The starting design was an 86-residue helical minibinder directed at a histidine triad nucleotide-binding protein from Aminiphilus.

Target sequence: MNEMCLFCGICRGAVAAQVIRQDEWTVSFRDINPVAPGHVLVVPRKHVPSAAQCDDPEMWGHLMCAVVETARAVGFEERGYRLVVNCGEEACQTIPHLHVHLLSGRRFSWPPG

Starting binder sequence: GPKTKIDNLVEILAEQPEALEEAREKVKKLREKYEGDQDKYFEKMKKVVKDFAKEVSKDYKKELKKKGVSEEEVYEFLKQLLSFSQ

Predicted starting complex, target first:
């Protein structure tokens, strides 16, 4: 495990972040470089390097439930929102810690990418 | 428990808030300038981050060596810190 994981640092409180909510398994916080008017990250507290490395159905459940609850808490339900999980370099994953992008606040394009 | 490499680096960066903010603004401007050209953005962003990591590593050489934090580890952490949204 890389001791230099930013998101592990945020989950422990060692790195400051605008935390919106958290529970036993997850932390939700605002992205510091938002790509939409609403941009929140939802991450597992456990260091899971990528979606490809997460074979625990319960962790996926915790993440998705946390996403839904976070979207409600920040008021994204009315306009709708988009979830993005990037896995690997060509999918633009730059932080090697599984994270779900919760995006809202504007019309999003289709198709993705 | 004992402080991690991240804890130590965060403390060091807290002594240089203006330099950190300057680096953030440089990366933000690159993101705006190269919107729609992701490869060019990453190329330029990595150079800005590498230059900043060199200066931090030079300015805090004794402290970083004492804590076992290499220049590459400083670079990797700063890349995450300055560019996270992907």
């Amino acid at each position: 495990m890389n001791e230099m994981c930013l998101f592990c640092g945020i989950c422990r409180g060692a790195v400051a972040a605008q935390v919106i909510r958290q529970d036993e398994w997850t932390v939700s916080f605002r992205d510091i470089n938002p790509v939409a008017p609403g941009h929140v990250l939802v991450v597992p507290r456990k260091h899971v390097p990528s979606a490809a490395q997460c074979d625990d159905p319960e962790m996926w459940g915790h993440l998705m439930c946390a996403v839904v609850e976070t979207a409600r808490a920040v008021g994204f339900e009315e306009r709708g929102y988009r979830l993005v999980v990037n896995c690997g370099e060509e999918a633009c994953q730059t932080i090697p810690h599984l994270h779900v992008h919760l995006l809202s606040g504007r019309r999003f394009s289709w198709p993705p990418g | 428990g004992p402080k991690t490499k991240i804890d130590n680096l965060v403390e060091i960066l807290a002594e240089q808030p203006e330099a950190l903010e300057e680096a953030r603004e440089k990366v933000k401007k690159l993101r705006e300038k190269y919107e729609g050209d992701q490869d060019k953005y990453f190329e330029k962003m990595k150079k800005v981050v590498k230059d900043f990591a060199k200066e931090v590593s030079k300015d805090y050489k004794k402290e970083l060596k004492k804590k076992g934090v290499s220049e590459e580890e400083v670079y990797e952490f700063l890349k995450q810190l300055l560019s996270f949204s992907q």

All structures were predicted, and the binding outcomes were computed from their interfaces rather than measured.

The binder sat mainly on its fourth helix and C-terminal tail. Its Phe84 lay among target Leu6, Phe7, Phe29, Asp31, Ile32, Leu41 and Ile95, a largely hydrophobic pocket, while its Gln80 hydrogen-bonded to the target backbone at Met4 and Leu6. Binder Ser85 and Gln86 added hydrogen bonds, and the first helix rested against the target's N-terminal segment.

## Mutant 1: Phe84Met

Introducing Phe84Met into the starting design was predicted to improve binding. Methionine kept the ring's pocket contacts except for target Ile95. Binder Gln80 gained contact with target Cys5 and binder Gln86 with target Thr94, but backbone hydrogen bonds to target Asn33 and His99 disappeared. A flexible hydrophobic chain may fit the pocket more easily, although the contacts alone did not explain the gain. This mutant became the current lead.

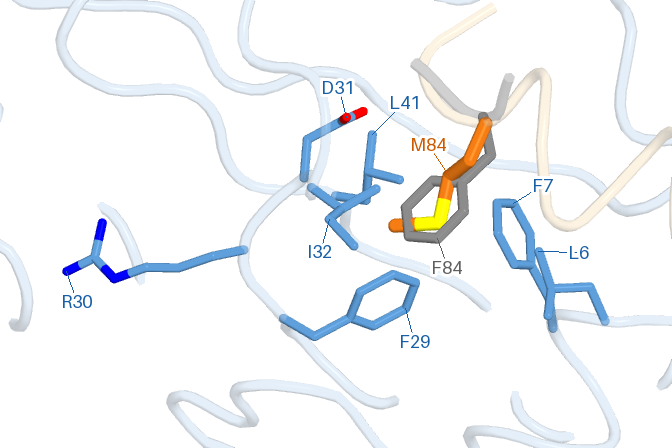
Phe84Met among target Leu6, Phe7, Phe29, Ile32 and Leu41, with the old side chain gray, the new one orange and target residues blue. The close-ups each come from a single predicted structure, whose polar contacts are dashed; the text goes by what most predictions agree on, which may be fewer bonds.

## Mutant 2: Phe42Met and Ser85Lys

The Phe42Met/Ser85Lys form gripped the target far less tightly in the model. In the third helix, Phe42 had rested on target Cys92 and Thr94, whereas methionine found no lasting partner. Lys85 still touched target Asn33 but lacked serine's hydrogen bond to its backbone. Either loss could have contributed, and the current lead was kept.

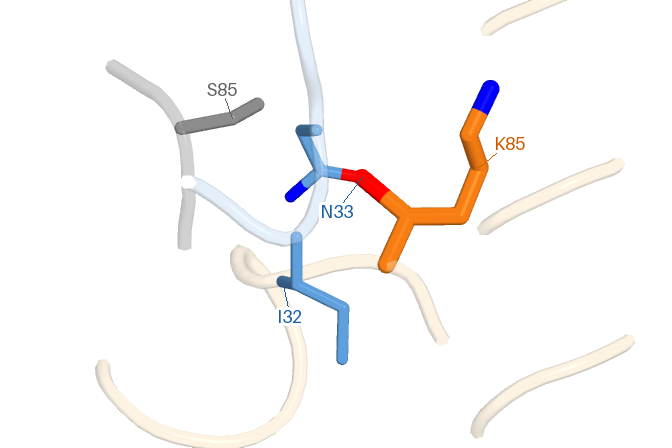
Ser85Lys beside target Ile32 and Asn33, with the old binder laid onto the new pose.

## Mutant 3: Phe77Arg and Ser85Pro

The Phe77Arg/Ser85Pro mutant was expected to bind far more weakly than the current lead. It could not be placed reliably on the target, so its contacts were uncertain. Arginine put a charge where Phe77 had covered hydrophobic target Leu6 and Val15, and proline removed the hydroxyl that had bonded to target Asn33 while restricting the tail. Both were plausible liabilities, and neither was retained.

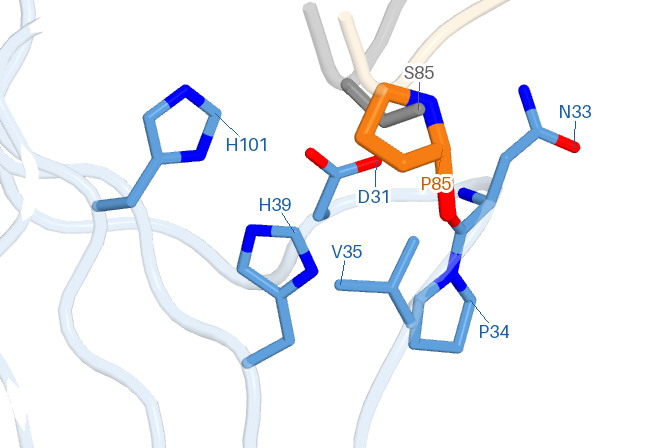
Ser85Pro with target Asp31, Asn33, His39 and His101.

## Mutant 4: Phe77Ala and Gln80Glu

When Phe77Ala/Gln80Glu was compared with the current lead, its computed binding was judged far worse. Ala77 lost target Leu6 and Val15 and only grazed target Met4. Glu80 stayed against target Ile95 and Pro96 but no longer bonded to the target backbone at Met4 and Leu6, probably because a carboxylate cannot donate hydrogen bonds as an amide does. The pair was discarded.

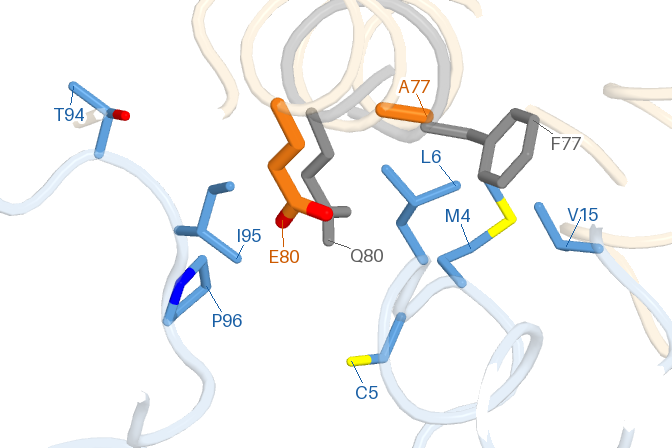
Phe77Ala and Gln80Glu near target Met4, Leu6, Val15, Ile95 and Pro96.

## Mutant 5: Glu73Tyr and Met84Ile

With Glu73Tyr and Met84Ile introduced, predicted binding weakened greatly. Tyr73 kept contact with target Met4 and added a hydrogen bond to the backbone of target Glu3, but binder Lys5 lost its salt bridge to that glutamate. Ile84 exchanged target Phe29, Asp31 and Ile32 for Asn33 and Ile95, suggesting that a branched chain sat differently in the pocket. The current lead stood.

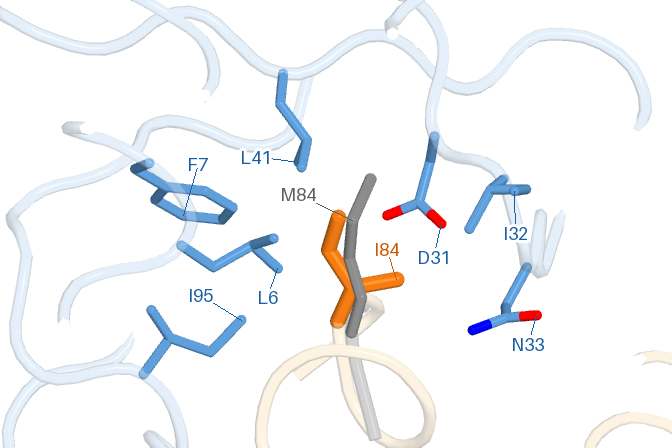
Met84Ile among target Leu6, Phe7, Asn33, Leu41 and Ile95.

## Mutant 6: Lys5Met and Met84Ile

The Lys5Met/Met84Ile form was modelled to hold the target less tightly and was not kept. Met5 still lay against target Met4 but could not form lysine's salt bridge with target Glu3. Ile84 again lost target Phe29 and Asp31. Because both isoleucine mutants also lacked that salt bridge, the cost of branching could not be isolated.

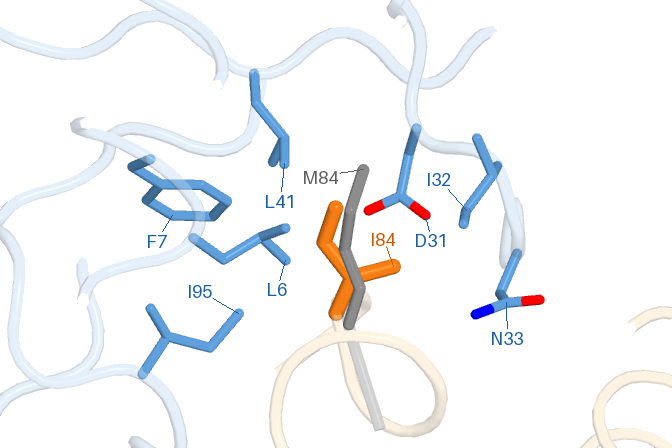
Met84Ile with target Leu6, Phe7, Asp31, Ile32 and Leu41.

## Mutant 7: Asp7Gln and Ser85Gly

Relative to the current lead, Asp7Gln/Ser85Gly was expected to bind far more tightly. Gln7 settled against target Ala14, which aspartate had only brushed. Gly85 gave up serine's contacts with target Asn33 and bonded through its backbone to target Asp31, while binder Arg24 gained hydrogen bonds to target Asn33 and the backbone of target Ile32. Glycine's flexibility may have let the tail seat better, but neither mutation was tested alone. Both joined Phe84Met in the current lead.

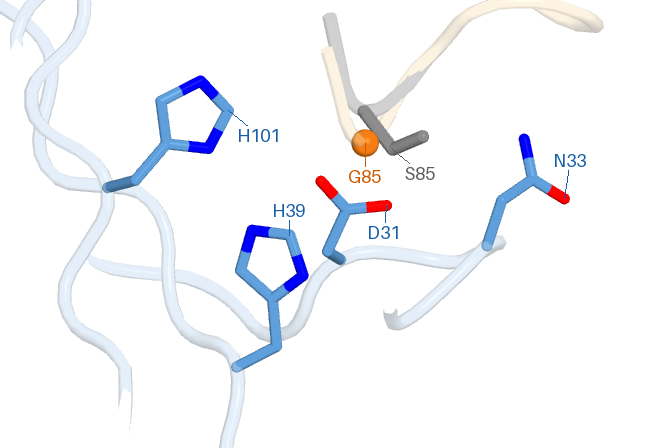
Ser85Gly near target Asp31, Asn33, His39 and His101.

## Mutant 8: Ser83Arg and Gln86His

The Ser83Arg/Gln86His mutant was assessed against the current lead, and its predicted binding was far worse. Serine's side-chain hydrogen bond to target Thr94 gave way to a backbone bond from Arg83. His86 preserved the backbone bonds to target His99 and His101 and also touched target Thr94, while binder Lys46 lost its salt bridge with target Glu89. The larger residues may have crowded this region, and both were dropped.

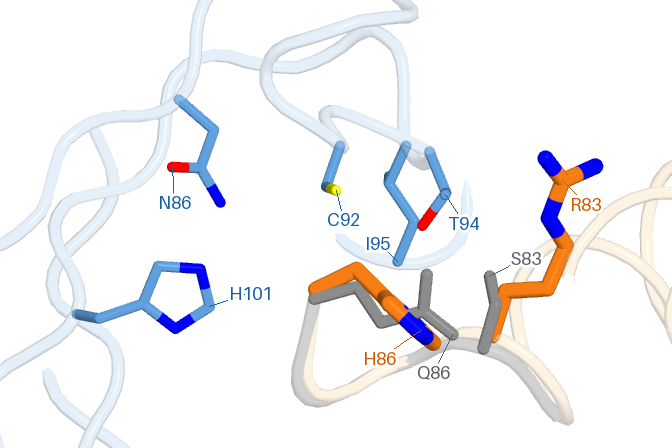
Ser83Arg and Gln86His beside target Cys92, Thr94 and His101.

## Mutant 9: Gln80Met

Introducing Gln80Met weakened computed binding, so glutamine was retained. Methionine maintained contact with target Leu6 and Ile95 and added target Cys5, but forfeited the hydrogen bonds to the target backbone at Met4 and Leu6. Extra nonpolar contact apparently did not compensate for the amide.

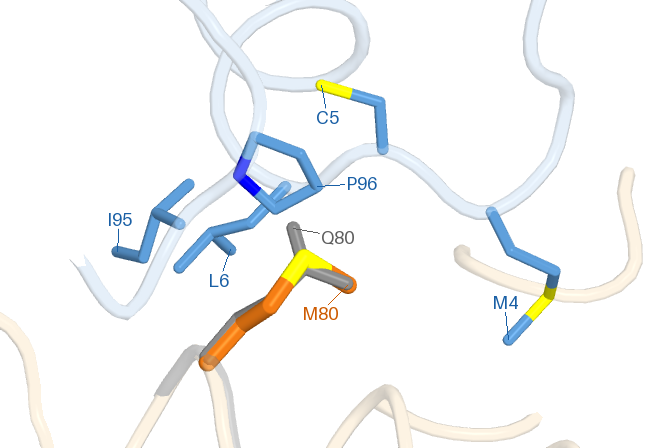
Gln80Met against target Met4, Cys5, Leu6 and Ile95.

## Mutant 10: Glu73Ala and Gln86Asn

The Glu73Ala/Gln86Asn form was predicted to grip about as tightly as the current lead, which it did not replace. Ala73 still reached target Met4, suggesting little need for the acid. Asn86 kept the backbone bond to target His101, traded the one to target His99 for one to target Asn86, and touched target Thr94. The shorter amide seemed tolerated, although offsetting effects remained possible.

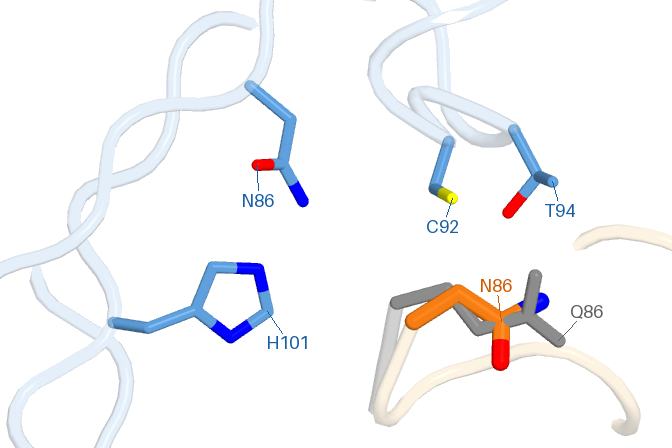
Binder Gln86Asn near target Asn86, Thr94 and His101.

## Mutant 11: Lys5Glu and Phe42Tyr

The Lys5Glu/Phe42Tyr mutant was expected to bind more weakly than the current lead. Lys5 had lain against target Glu3, whereas glutamate, perhaps repelled by the like charge, only skimmed target Met4. Tyr42, with its added hydroxyl, kept target Thr94 but lost target Cys92. Neither mutation was carried forward.

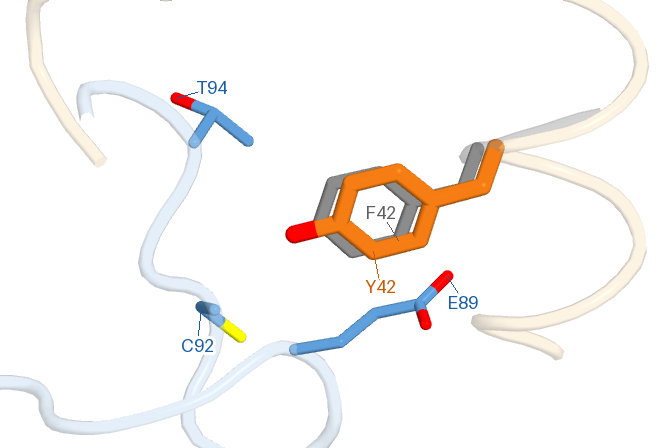
Phe42Tyr beside target Glu89, Cys92 and Thr94.

## Mutant 12: Gln80Thr

Set against the current lead, Gln80Thr was judged far worse in modelled binding and was discarded. Threonine still touched target Leu6 and Ile95 but was presumably too short to hydrogen-bond to the target backbone at Met4 and Leu6. Binder Leu81 also lost contact with target Leu6. Polarity alone thus appeared insufficient without glutamine's reach.

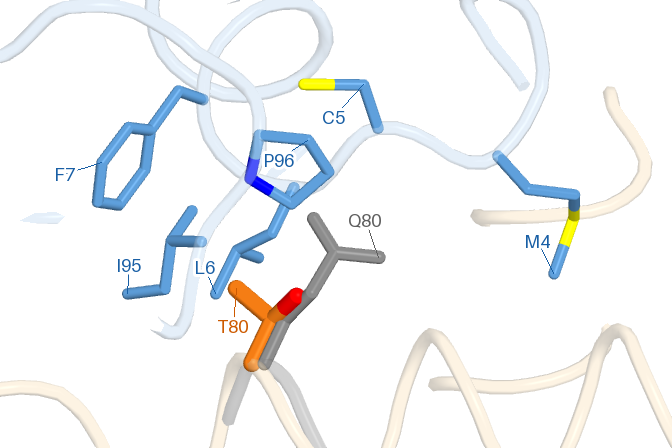
Gln80Thr with target Met4, Leu6 and Ile95.

## Mutant 13: Glu35Arg

When Glu35Arg was introduced, predicted binding stayed about the same. Neither residue at this loop position made persistent contact with the target, which probably explained why reversing the charge mattered so little. The current lead was unchanged.

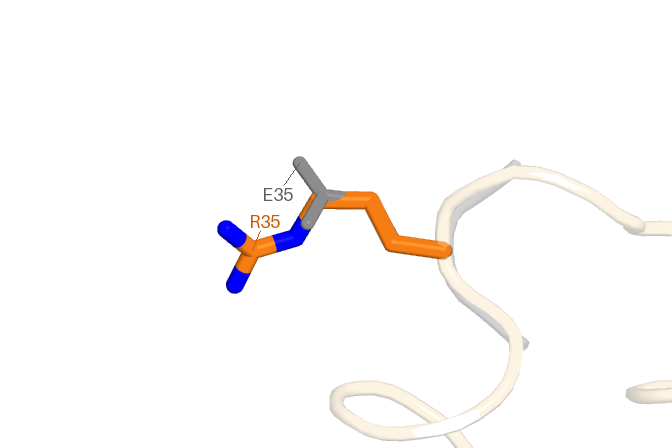
Glu35Arg, with no target residue close enough to be drawn.

## Mutant 14: Leu81Ile and Met84His

The Leu81Ile/Met84His form held the target far less tightly in the prediction. Ile81 reproduced leucine's contacts with target Leu6 and Asn33. His84 gained hydrogen bonds to target Asp31 and the backbone of target Ile32 but lost target Leu41 and Ile95. A polar ring in the hydrophobic pocket was the likelier cause, though it was not tested separately. The pair was set aside.

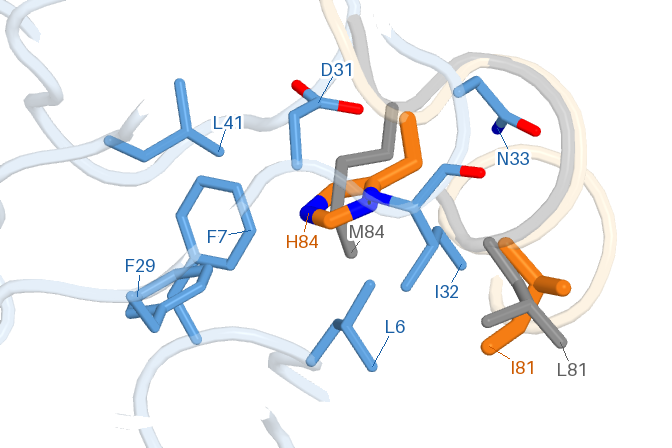
Leu81Ile and Met84His among target Leu6, Phe7, Asp31, Ile32 and Leu41.

## Mutant 15: Thr4Pro

The Thr4Pro mutant was expected to bind about as tightly as the current lead and was not adopted. Thr4 had no consistent target partner in the current lead, and proline made only glancing contact with target Arg12 and Ala14. This loop position appeared peripheral.

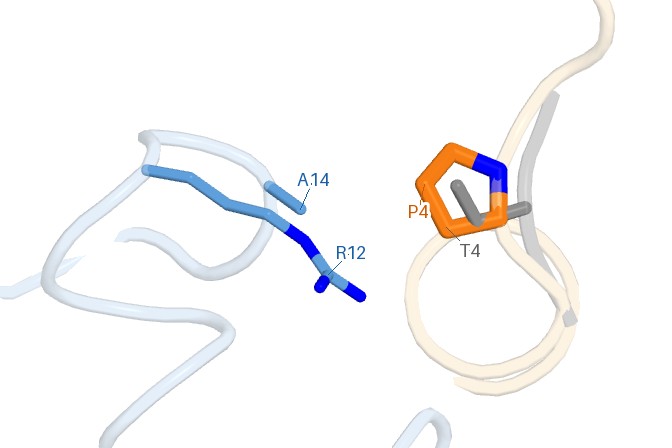
Thr4Pro near target Arg12 and Ala14.

## Mutant 16: Gln86Leu

In comparison with the current lead, Gln86Leu was judged worse in computed binding. The terminal residue kept its backbone bond to target His99 but lost the one to target His101. A nonpolar side chain may have shifted the chain end in these polar surroundings. Glutamine was kept.

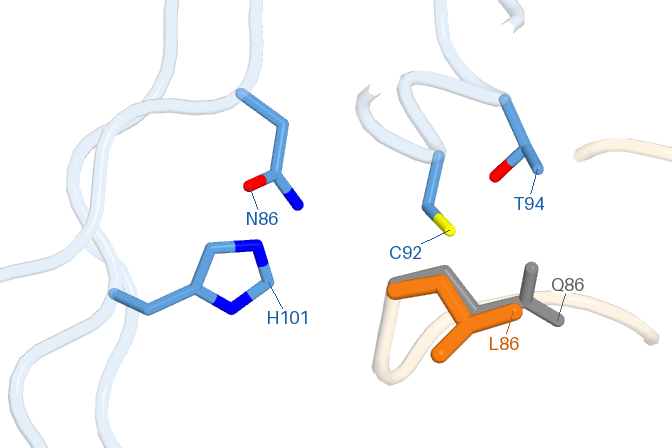
Binder Gln86Leu beside target Asn86, Cys92, Thr94 and His101.

## Mutant 17: Glu73Arg and Leu81Asn

Introducing Glu73Arg and Leu81Asn sharply weakened predicted binding, and neither was retained. Arg73 still met target Met4, and Asn81 kept the backbone bond to target Asn33 but lost leucine's contact with target Leu6. The salt bridge from binder Lys46 to target Glu89 also disappeared. Reduced hydrophobic cover of target Leu6 was a plausible cause, although arginine may have contributed.

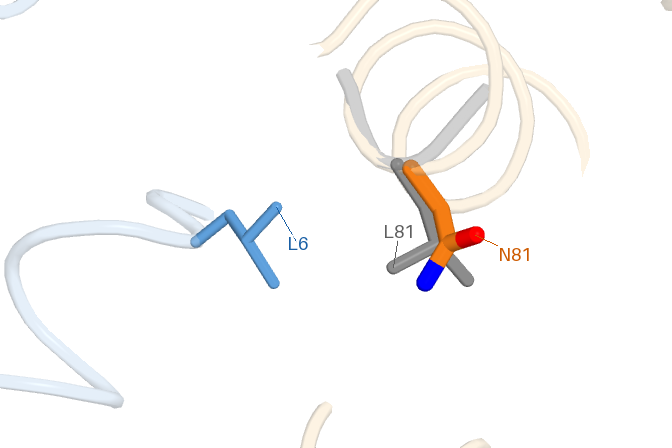
Leu81Asn next to target Leu6.

## Mutant 18: Ile6Asn and Gln16Ala

The Ile6Asn/Gln16Ala form was modelled to grip less tightly, leaving the current lead in place. Asn6 exchanged isoleucine's contact with target Val15 for hydrogen bonds to the target backbone at Glu3 and Cys5, while binder Val10 took over contact with that valine. Position 16 had no lasting contact in either form. The new contacts did not explain the decline, though the cost of stripping water from an amide may have played a part.

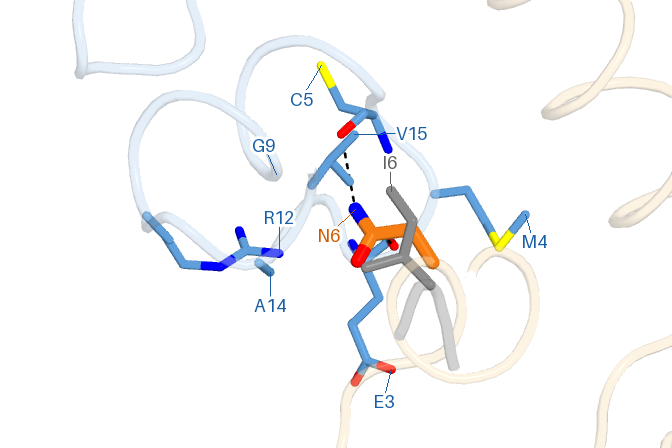
Ile6Asn near target Glu3, Cys5 and Val15.

## Final design and target preferences

The best design overall was mutant 7, carrying Asp7Gln, Phe84Met and Ser85Gly, and its predicted binding was far better than that of the start.

Final binder sequence: GPKTKIQNLVEILAEQPEALEEAREKVKKLREKYEGDQDKYFEKMKKVVKDFAKEVSKDYKKELKKKGVSEEEVYEFLKQLLSMGQ

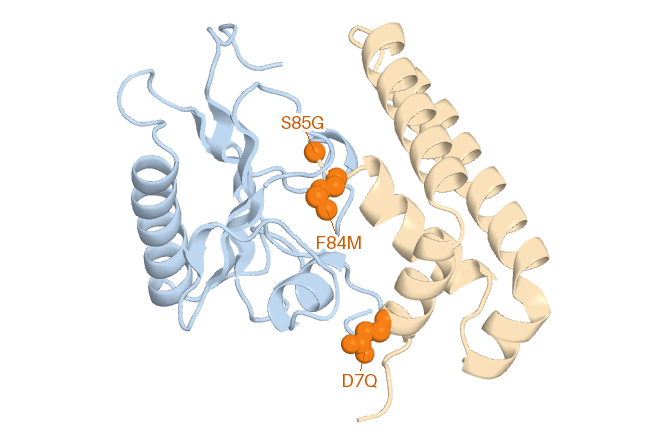
The final complex, with the target pale blue, the binder pale orange and side chains that differ from the start as orange spheres.

The predictions favored an interface carried by the binder's fourth helix and tail. Position 84 did best with flexible, hydrophobic methionine in the pocket around target Leu6, Phe7 and Leu41. Position 80 called for glutamine, whose amide reached the target backbone, flanked by hydrophobic Phe77 and Leu81 over target Leu6. The preferred chain end had small, polar Ser83, an amide at 86, and Gly85, whose benefit was seen only together with Gln7. Binder Lys5, Ile6, Arg24, Phe42 and Lys46 supplied supporting contacts, whereas positions 4 and 35 tolerated the changes tried.

The predictions disfavored replacing Gln80 or placing leucine at 86. On the less direct evidence of paired mutations, they also disfavored branched or polar residues at 84, lysine or proline at 85, and loss of hydrophobic bulk at 6, 77 or 81.